The target is 8-oxo-dGTP diphosphatase from an Oceanospirillaceae bacterium.

Target sequence (residues unprefixed): MTNQRVEVVAAIVVDSEQRILMAQRADWQHQGGKWEFPGGKTEAHETHLQALARELQEEVDLCIDTQACELFQAVHHDYSDKHVSLYFYLVKQFSGVAKGLEGQPLEWVDAQTLSEMVIPEANRPIAEALLAAWPAHQITDQITD

Starting antibody Fv (heavy chain H: and light chain L:, each numbered sequentially): VH: QVQLQESGPGLVKPSETLSLTCTVSGFSVKDYWNHWVRQAPGKGLEWLGVITGKGDTNYNTPFTSRLTISVDTSKNQFSLKLSSVTAADTAVYYCARQEGITLDHWGQGTLVTVSS VL: EIVLTQSPDFQSVTPKEKVTITCRASQSVDRGLHWYQQKPDQSPKLLIKHAKTLESGIPSRFSGSGSGTDFTLTINSLEAEDAATYYCQQSQTFPWTFGQGTKLEIK

The predicted pose of the binder on its target:
């Protein structure tokens, strides 16, 4: 069986009140009802930032400034049939009012609330890293490769 | 202005199917998750289930065999059917919209009485 | 399923007094606990979300506190219009569940 490599980009969208945008999953067979960062798989010939801009526009109706996006953390998972890499980008410069264009509920949450939300376990390290960077004045200086 | 309004028969015979429709205005059903909640006379609130704009559903465990929630985006409505009703299903039925993690707008409710 | 138990079931109260209602969850719901007010013959109305965030348009005499399993709704200076049944509700996991309700009546 051939191992597949999958790259996923995800956005840590931070508003002026230092809240983070979360979206609720609908697929009850695959972590349904849990909260996640907006994002998705990269497509052929996209850079990470091109994929991020596309996903945010398609999913939550936000237009982001890709030149201001910064990689926050990458997470890698090995499964029996594939390797999945998740790249989480800080998004602090954007326009528009977030709306779930697929009907999904959205929440703007502070880091304490995020640390307590029901999220996929794969995202738990990111939630913990964001909480450790709180209060808000520390988030702008927290860049990890 | 966000509004939800339940409609349907107020009287249903035992063993038959209870059928209600929620008509919404001020938003599109495809853009929100929507819920049904009921309240038996003199009792508390009981969550029945949720439907997404695409029609994905999640039902409270006791109702999984009898409950169907559906959505009609062209009419801006979502509906409830509860089969094989008994007197225990007599209740006020509310439709409600999910905003974020809460139910921010509710219909006024409609009483359905199950009686022969 | 997460069971929410409110206390008291019923309370007769005097205007201007402080009222405290509690909600206990059978397992942790973190801050995914919300409060609704239901006046006679009306639909429920959202008061407080995330345990302590006041919904827009709700008077400041209402407040919430707690996290995990123990939560409190407080009405700091009761008004006659606050006579209603109050429900806690958790949205941490499906199925969503409500407490059994606390009915407040004016003496």
């Amino acid at each position: 069986m051939t191992n597949q490599r999958v790259e996923v980009v995800a956005a840590i969208v931070v508003d002026s009140e230092q809240r983070i945008l979360m979206a609720q999953r609908a697929d009850w067979q695959h972590q349904g009802g849990k909260w996640e960062f907006p994002g998705g798989k990269t497509e052929a010939h996209e850079t990470h930032l091109q994929a991020l801009a596309r996903e945010l526009q398609e999913e939550v109706d936000l237009c982001i400034d890709t030149q201001a996006c910064e990689l926050f953390q990458a997470v890698h998972h090995d499964y029996s049939d594939k390797h999945v890499s998740l790249y989480f980008y800080l998004v602090k410069q954007f326009s528009g009012v977030a709306k779930g264009l697929e009907g999904q509920p959205l929440e703007w949450v502070d880091a304490q609330t995020l640390s307590e939300m029901v999220i996929p376990e794969a995202n738990r390290p990111i939630a913990e890293a964001l909480l450790a960077a709180w209060p808000a004045h520390q988030i702008t200086d927290q860049i990890t490769d | 202005q966000v509004q939800l309004q339940e409609s349907g028969p107020g009287l249903v015979k035992p063993s038959e199917t209870l059928s209600l429709t929620c008509t919404v205005s001020g938003f599109s059903v495809k853009d929100y998750w929507n819920h049904w909640v009921r309240q038996a006379p003199g009792k508390g609130l009981e969550w029945l289930g949720v439907i997404t704009g695409k029609g994905d559903t999640n039902y409270n465990t006791p109702f999984t065999s009898r409950l169907t929630i559906s959505v009609d985006t062209s009419k801006n409505q979502f509906s409830l059917k509860l089969s094989s009703v008994t007197a225990a299903d007599t209740a006020v039925y509310y439709c409600a919209r999910q905003e974020g993690i809460t139910l921010d707008h509710w219909g006024q409710g409609t009483l359905v009485t199950v009686s022969s | 399923e997460i069971v929410l138990t409110q206390s008291p079931d019923f309370q007769s109260v005097t205007p201007k007094e402080k009222v405290t209602i509690t909600c206990r969850a059978s397992q942790s719901v973190d801050r995914g606990l919300h409060w609704y007010q239901q006046k006679p013959d009306q639909s429920p109305k959202l008061l407080i979300k995330h345990a302590k965030t006041l919904e827009s348009g709700i008077p400041s005499r209402f407040s919430g506190s707690g996290s995990g399993t123990d939560f409190t709704l407080t009405i700091n200076s009761l008004e006659a219009e606050d006579a209603a049944t109050y429900y806690c509700q958790q949205s941490q996991t499906f199925p969503w569940t409500f407490g059994q309700g606390t009915k407040l009546e004016i003496k």

All structures and shifts in binding described here were computed, not measured.

## Variant 1

Changing H:Trp33 to Phe, in CDR-H1, was predicted to diminish binding greatly. The tryptophan had rested against the target's Gln24, Arg25, Ala26, Trp28, Gln104 and Pro105 and hydrogen-bonded to the Gly103 backbone. The variant could not be placed reliably, perhaps because phenylalanine is smaller and lacks the indole NH.

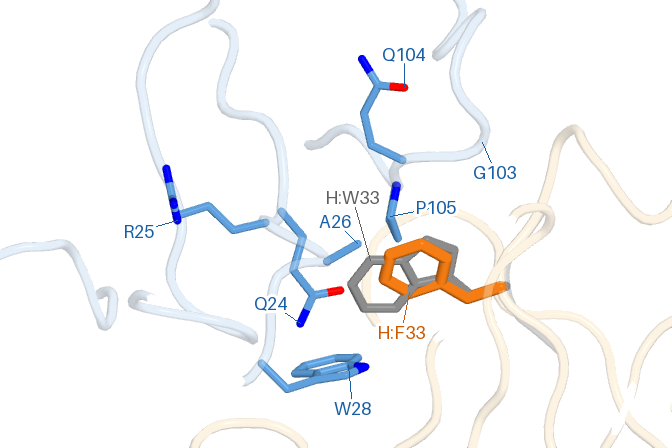
H:Trp33 to Phe, with the old side chain gray, the new one orange and target residues, including Trp28, Gly103 and Pro105, blue. Throughout, dashed lines are the polar contacts of just the one model drawn; the text follows the consensus of the predictions, so the two can differ.

## Variant 2

Together, H:Lys30 to Leu, H:Tyr32 to Asn and H:Asp56 to Trp scored far below the start. The first two positions had only grazed the target around Gly103, while H:Asp56, in CDR-H2, lay against Trp28. A bulky indole may have crowded that spot, but no dependable complex emerged to show it.

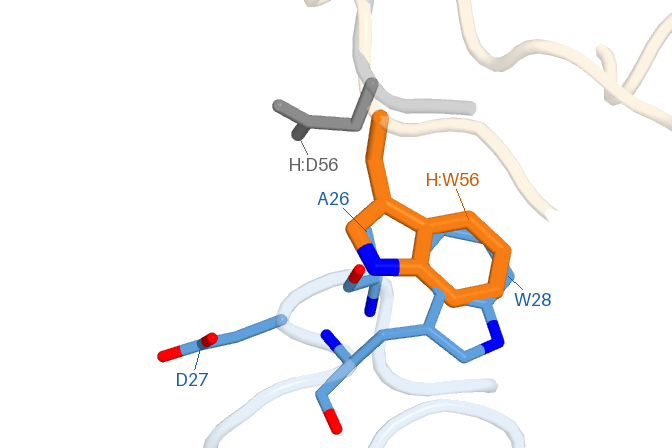
H:Asp56 to Trp near Ala26, Asp27 and Trp28, overlaid on the earlier design's pose.

## Variant 3

The calculation strongly favored L:Asp30 to Gly, in CDR-L1, making this the best design so far. The aspartate had pressed against the target's Glu116, which glycine hardly reached, so the change may have relieved crowding or repulsion between like charges. Elsewhere, L:His50 gained contact with Glu107, although H:Asp31 lost its salt bridge to Lys99 and H:Trp33 its Gly103 bond and Gln104 contact.

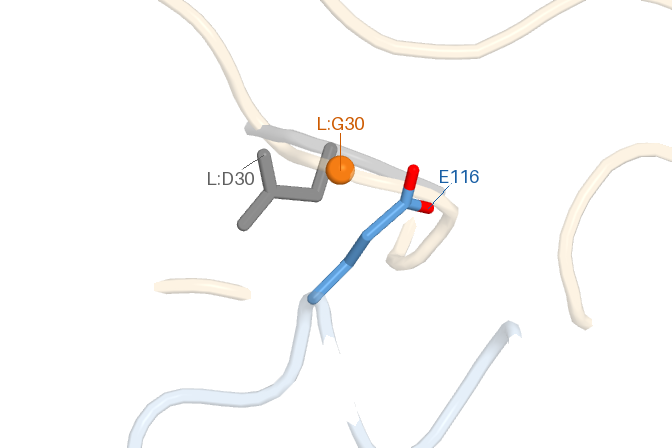
L:Asp30 to Gly beside the target's Glu116.

## Variant 4

With H:Ile101 to Ser, L:Thr93 to Tyr and L:Phe94 to Gln, the design scored above variant 3 and replaced it. In CDR-H3, serine gave up isoleucine's packing against Trp35 and Glu107 but kept the backbone bond to Glu107 and added one from its hydroxyl. In CDR-L3, tyrosine reached Gln31 and Val118, while glutamine stayed against Trp28 and bonded to Gln31, backbone to backbone. The new hydrogen bonds plausibly helped, though no change was tested alone.

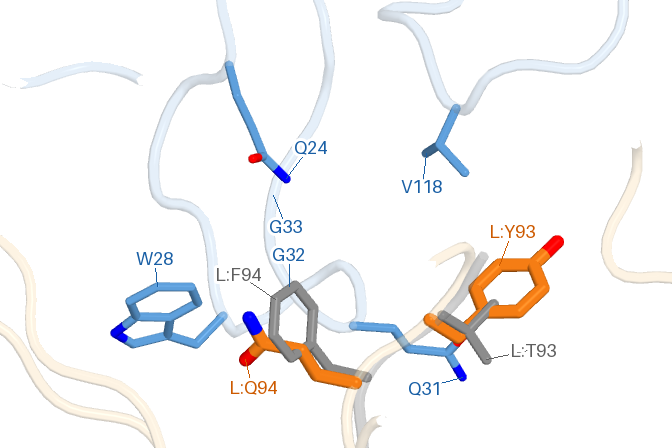
L:Phe94 to Gln and L:Thr93 to Tyr near Trp28, Gln31, Gly32 and Val118.

## Variant 5

Combining H:Val50 to Tyr, H:Asp56 to Ser and L:Arg31 to Ser was far inferior to variant 4 by the score. L:Ser31 kept a backbone bond to Glu116 but lost arginine's salt bridge to Asp110 and its contacts with Gln112 and Thr113. H:Tyr50 lacked valine's contact with Trp28, which also slipped from H:Thr52 and H:Thr57, while H:56 stayed marginal. Losses at either patch could explain the drop.

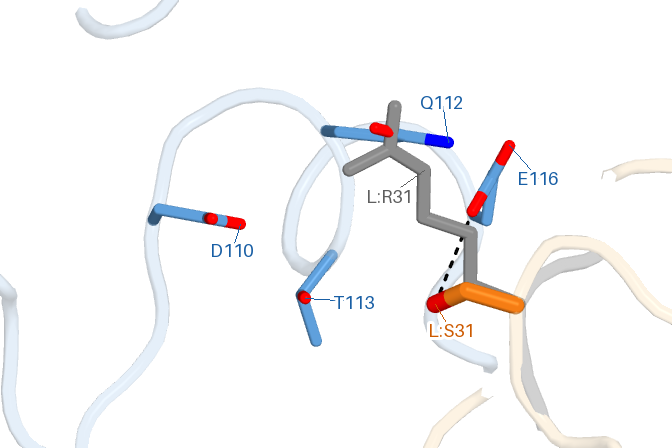
L:Arg31 to Ser with Asp110, Gln112, Thr113 and Glu116.

## Variant 6

H:Thr57 to Ile, H:Gly100 to His and L:His50 to Ala were strongly disfavored by the calculation relative to variant 4. The new histidine bonded to the Leu106 backbone, but H:57 lost its backbone bond to Trp28, and alanine in CDR-L2 could not hydrogen-bond to Glu107. Gains elsewhere, including a salt bridge from H:Lys54 to Glu102, apparently did not compensate.

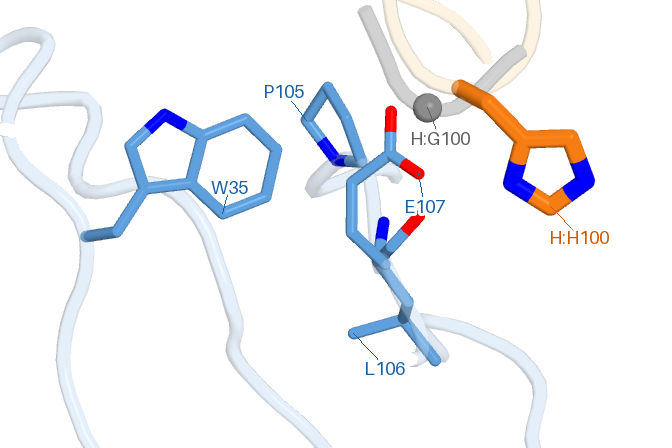
H:Gly100 to His among Trp35, Pro105, Leu106 and Glu107.

## Variant 7

A design carrying H:Trp33 to Leu, H:Asn58 to Trp and L:Gln94 to Asn scored far below variant 4. All three original residues had touched the target's Trp28. Reshaping its surroundings probably spoiled the fit, though the modelled complex was too uncertain to interpret.

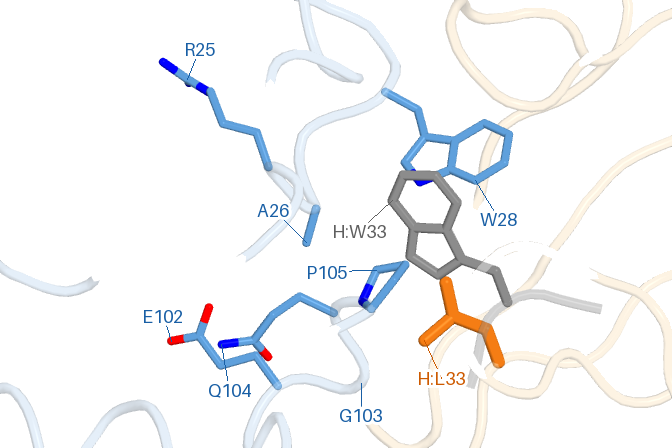
H:Trp33 to Leu near Arg25, Ala26, Trp28 and Pro105.

## Variant 8

Changing L:Arg31 to Tyr, L:Tyr93 to Arg and L:Gln94 to Tyr left the score about level with variant 4, which was retained. L:Tyr31 gave up the Asp110 salt bridge but still bonded to Gln112 and lay against Thr113 and Glu116. L:Arg93 and L:Tyr94 both lost contact with Gln31. The changes may have been individually neutral or may have offset one another.

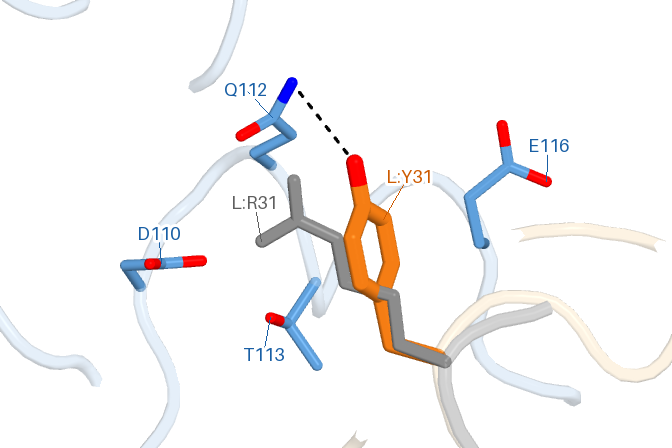
L:Arg31 to Tyr facing Asp110, Gln112, Thr113 and Glu116.

## Variant 9

H:Tyr32 to Arg, H:Asn58 to Ser and L:Gly30 to Arg were predicted to diminish binding compared with variant 4. The two heavy-chain positions kept similar contacts, and L:Arg30 met Glu116 without forming a salt bridge. Meanwhile H:Ser101 lost its backbone bond to Glu107 and L:Arg31 its contact with Thr113, which may have outweighed any attraction between the opposite charges.

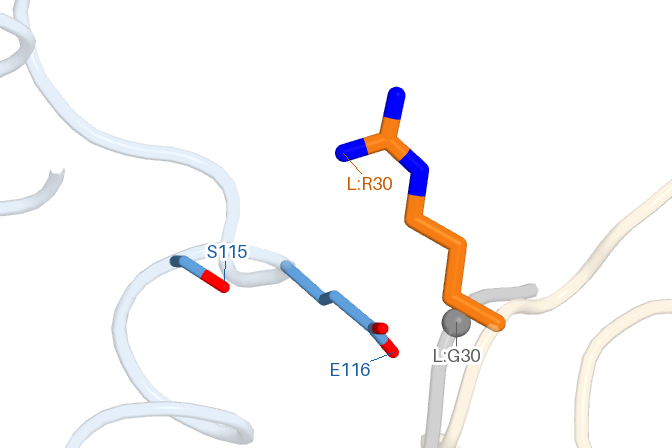
L:Gly30 to Arg beside Ser115 and Glu116.

## Variant 10

The combination of H:Lys30 to Arg, H:Thr57 to Leu and L:Gly30 to Ser was inferior to variant 4 by the score. H:Arg30 remained peripheral, and H:Leu57 preserved the backbone bond to Trp28. Serine gained a hydrogen bond to Glu116, but neighboring L:Arg31 lost its packing against Gln112 and Thr113, as did H:Thr52 against Trp28. A new bond may be worth less than the contacts lost alongside it.

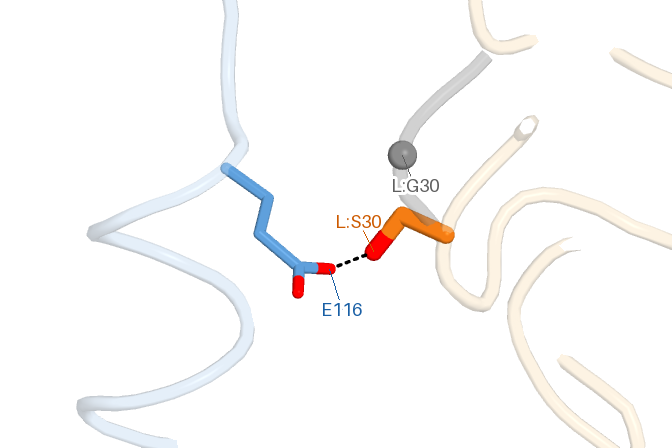
L:Gly30 to Ser next to Glu116.

## Variant 11

L:Arg31 to Tyr, L:His50 to Asn and L:Tyr93 to Thr were predicted to boost binding over variant 4, and this became the best design so far. L:Tyr31 made the same contacts as in variant 8, but now L:Lys52 took over the salt bridge to Asp110. Asparagine maintained a hydrogen bond to Glu107, and the restored threonine formed one to Gln31. Keeping these polar partners engaged may explain the gain, which belongs to the set as a whole.

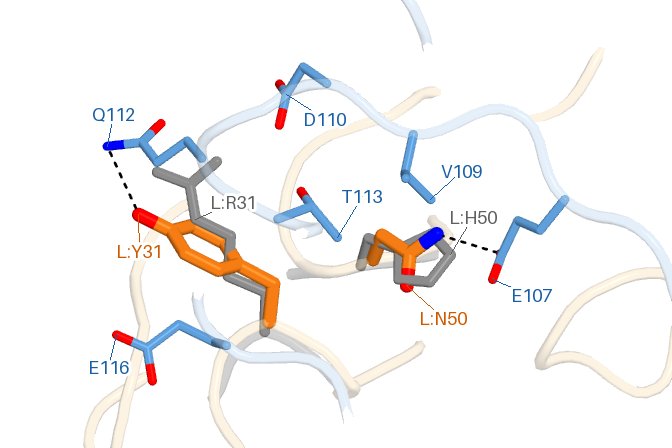
L:Arg31 to Tyr and L:His50 to Asn near Glu107, Asp110, Gln112 and Glu116.

## Variant 12

Introducing H:Tyr32 to Phe, L:Gly30 to His and L:Asn50 to Tyr put the score far below that of variant 11. H:Tyr32 and L:Gly30 had only skimmed the target, whereas L:Asn50 had bonded to Glu107. The larger light-chain residues may not have fitted, but without a trustworthy structure the cause stayed open.

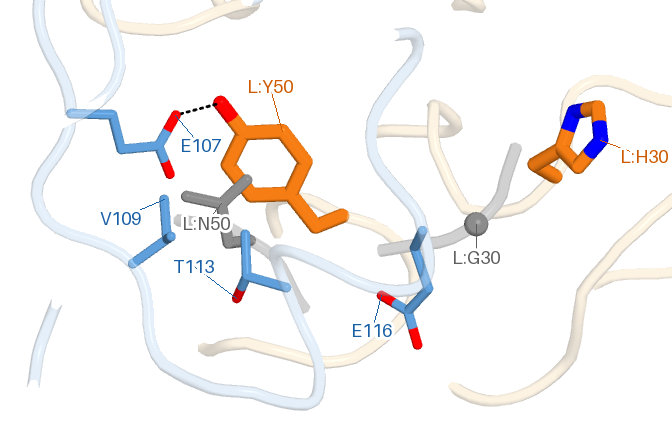
L:Asn50 to Tyr and L:Gly30 to His near Glu107, Val109, Thr113 and Glu116.

## Variant 13

H:Trp33 to Tyr, H:Thr57 to Gly and H:Asn58 to Gly were heavily disfavored by the calculation against variant 11. Tyrosine still reached Trp28 but no longer covered Gln24, Arg25, Ala26 or Pro105, and both glycines scarcely met Trp28. CDR-H3 also lost its hydrogen bonds to Gln24 and Glu107, suggesting that the disturbance spread beyond the changed sites.

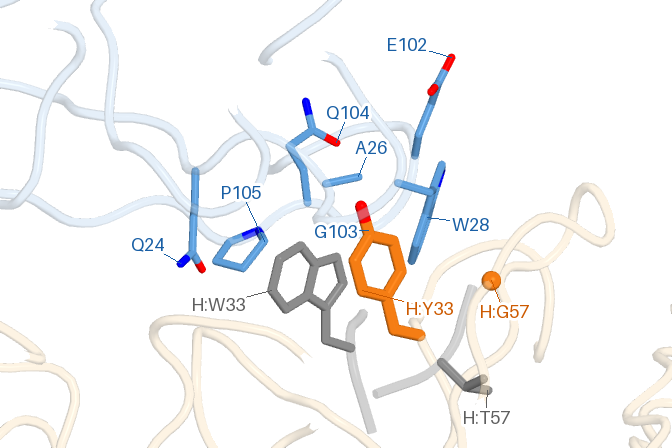
H:Trp33 to Tyr and H:Thr57 to Gly with Gln24, Trp28, Gly103 and Pro105.

## Variant 14

With H:Thr57 to Asp, L:Tyr31 to Thr and L:Gln94 to Trp, the design was far inferior to variant 11 by the score. H:57 lost its backbone bond to Trp28, and the smaller L:Thr31 covered less of the target helix bearing Gln112 and Thr113. L:Trp94 still touched Trp28, but both it and L:Thr93 lost hold of Gln31. Extra aromatic surface seemingly could not replace those bonds.

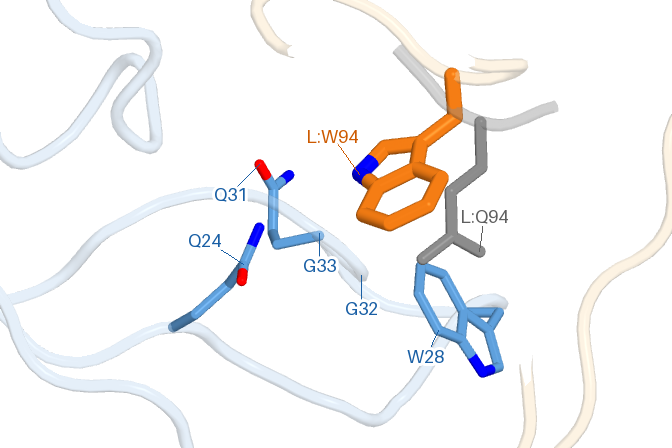
L:Gln94 to Trp near Trp28, Gln31, Gly32 and Gly33.

## Variant 15

H:Trp33 to Val, H:Ser101 to Lys and L:Tyr31 to Leu were predicted to diminish binding sharply relative to variant 11. They removed the broad indole and the hydroxyls suited to bonding with Glu107 and Gln112. No credible arrangement on the target resulted, possibly because several anchors were disturbed at once.

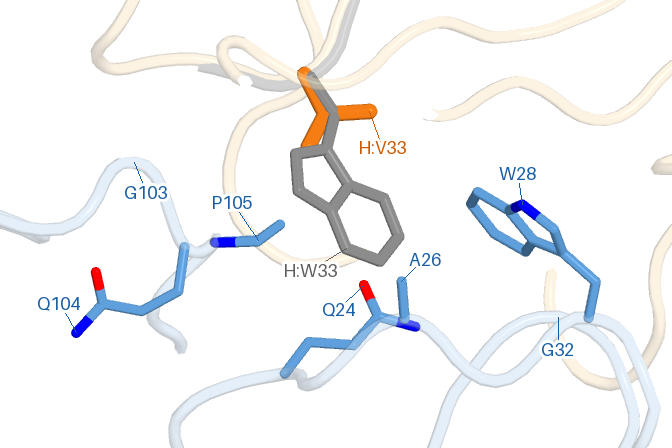
H:Trp33 to Val near Gln24, Trp28 and Pro105, overlaid on the earlier design's pose.

## What the predictions favor

Variant 11 was the best overall and scored far above the start. It carried H:Ile101 to Ser, L:Asp30 to Gly, L:Arg31 to Tyr, L:His50 to Asn and L:Phe94 to Gln, and its interface was modelled with confidence.

Final sequence: VH: QVQLQESGPGLVKPSETLSLTCTVSGFSVKDYWNHWVRQAPGKGLEWLGVITGKGDTNYNTPFTSRLTISVDTSKNQFSLKLSSVTAADTAVYYCARQEGSTLDHWGQGTLVTVSS VL: EIVLTQSPDFQSVTPKEKVTITCRASQSVGYGLHWYQQKPDQSPKLLIKNAKTLESGIPSRFSGSGSGTDFTLTINSLEAEDAATYYCQQSQTQPWTFGQGTKLEIK

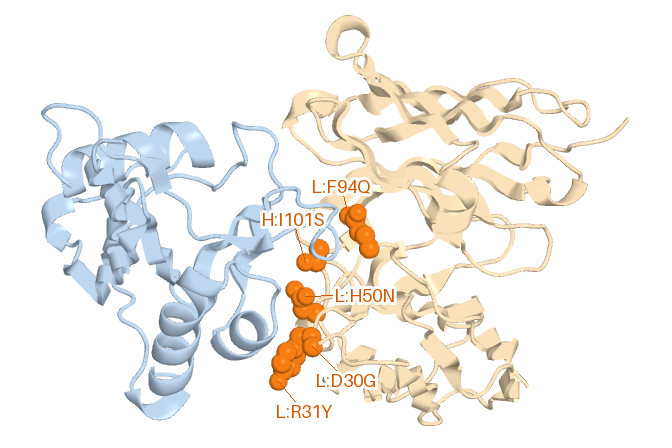
The final complex, with the target pale blue, the binder pale orange and side chains that differ from the start as orange spheres.

On the heavy chain, the predictions favored tryptophan at H:33, spanning the target from Gln24 to Pro105, and modest side chains at H:50, H:52, H:57 and H:58 around the target's Trp28. In CDR-H3, H:Gln98, H:Gly100 and H:Ser101 supplied hydrogen bonds to Gln24, Leu106 and Glu107.

On the light chain, they favored glycine at L:30, tyrosine or arginine at L:31 against the helix, a compact hydrogen-bond donor at L:50 for Glu107, and a positive partner for Asp110, such as L:Lys52. Polar residues at L:92 to L:94 held Glu116 and Gln31.

The clearest things to avoid were a smaller residue at H:33 and aspartate at L:30, as both were tested alone. Evidence from grouped changes also argued against adding large aromatics around the target's Trp28 or shortening the side chain at L:31.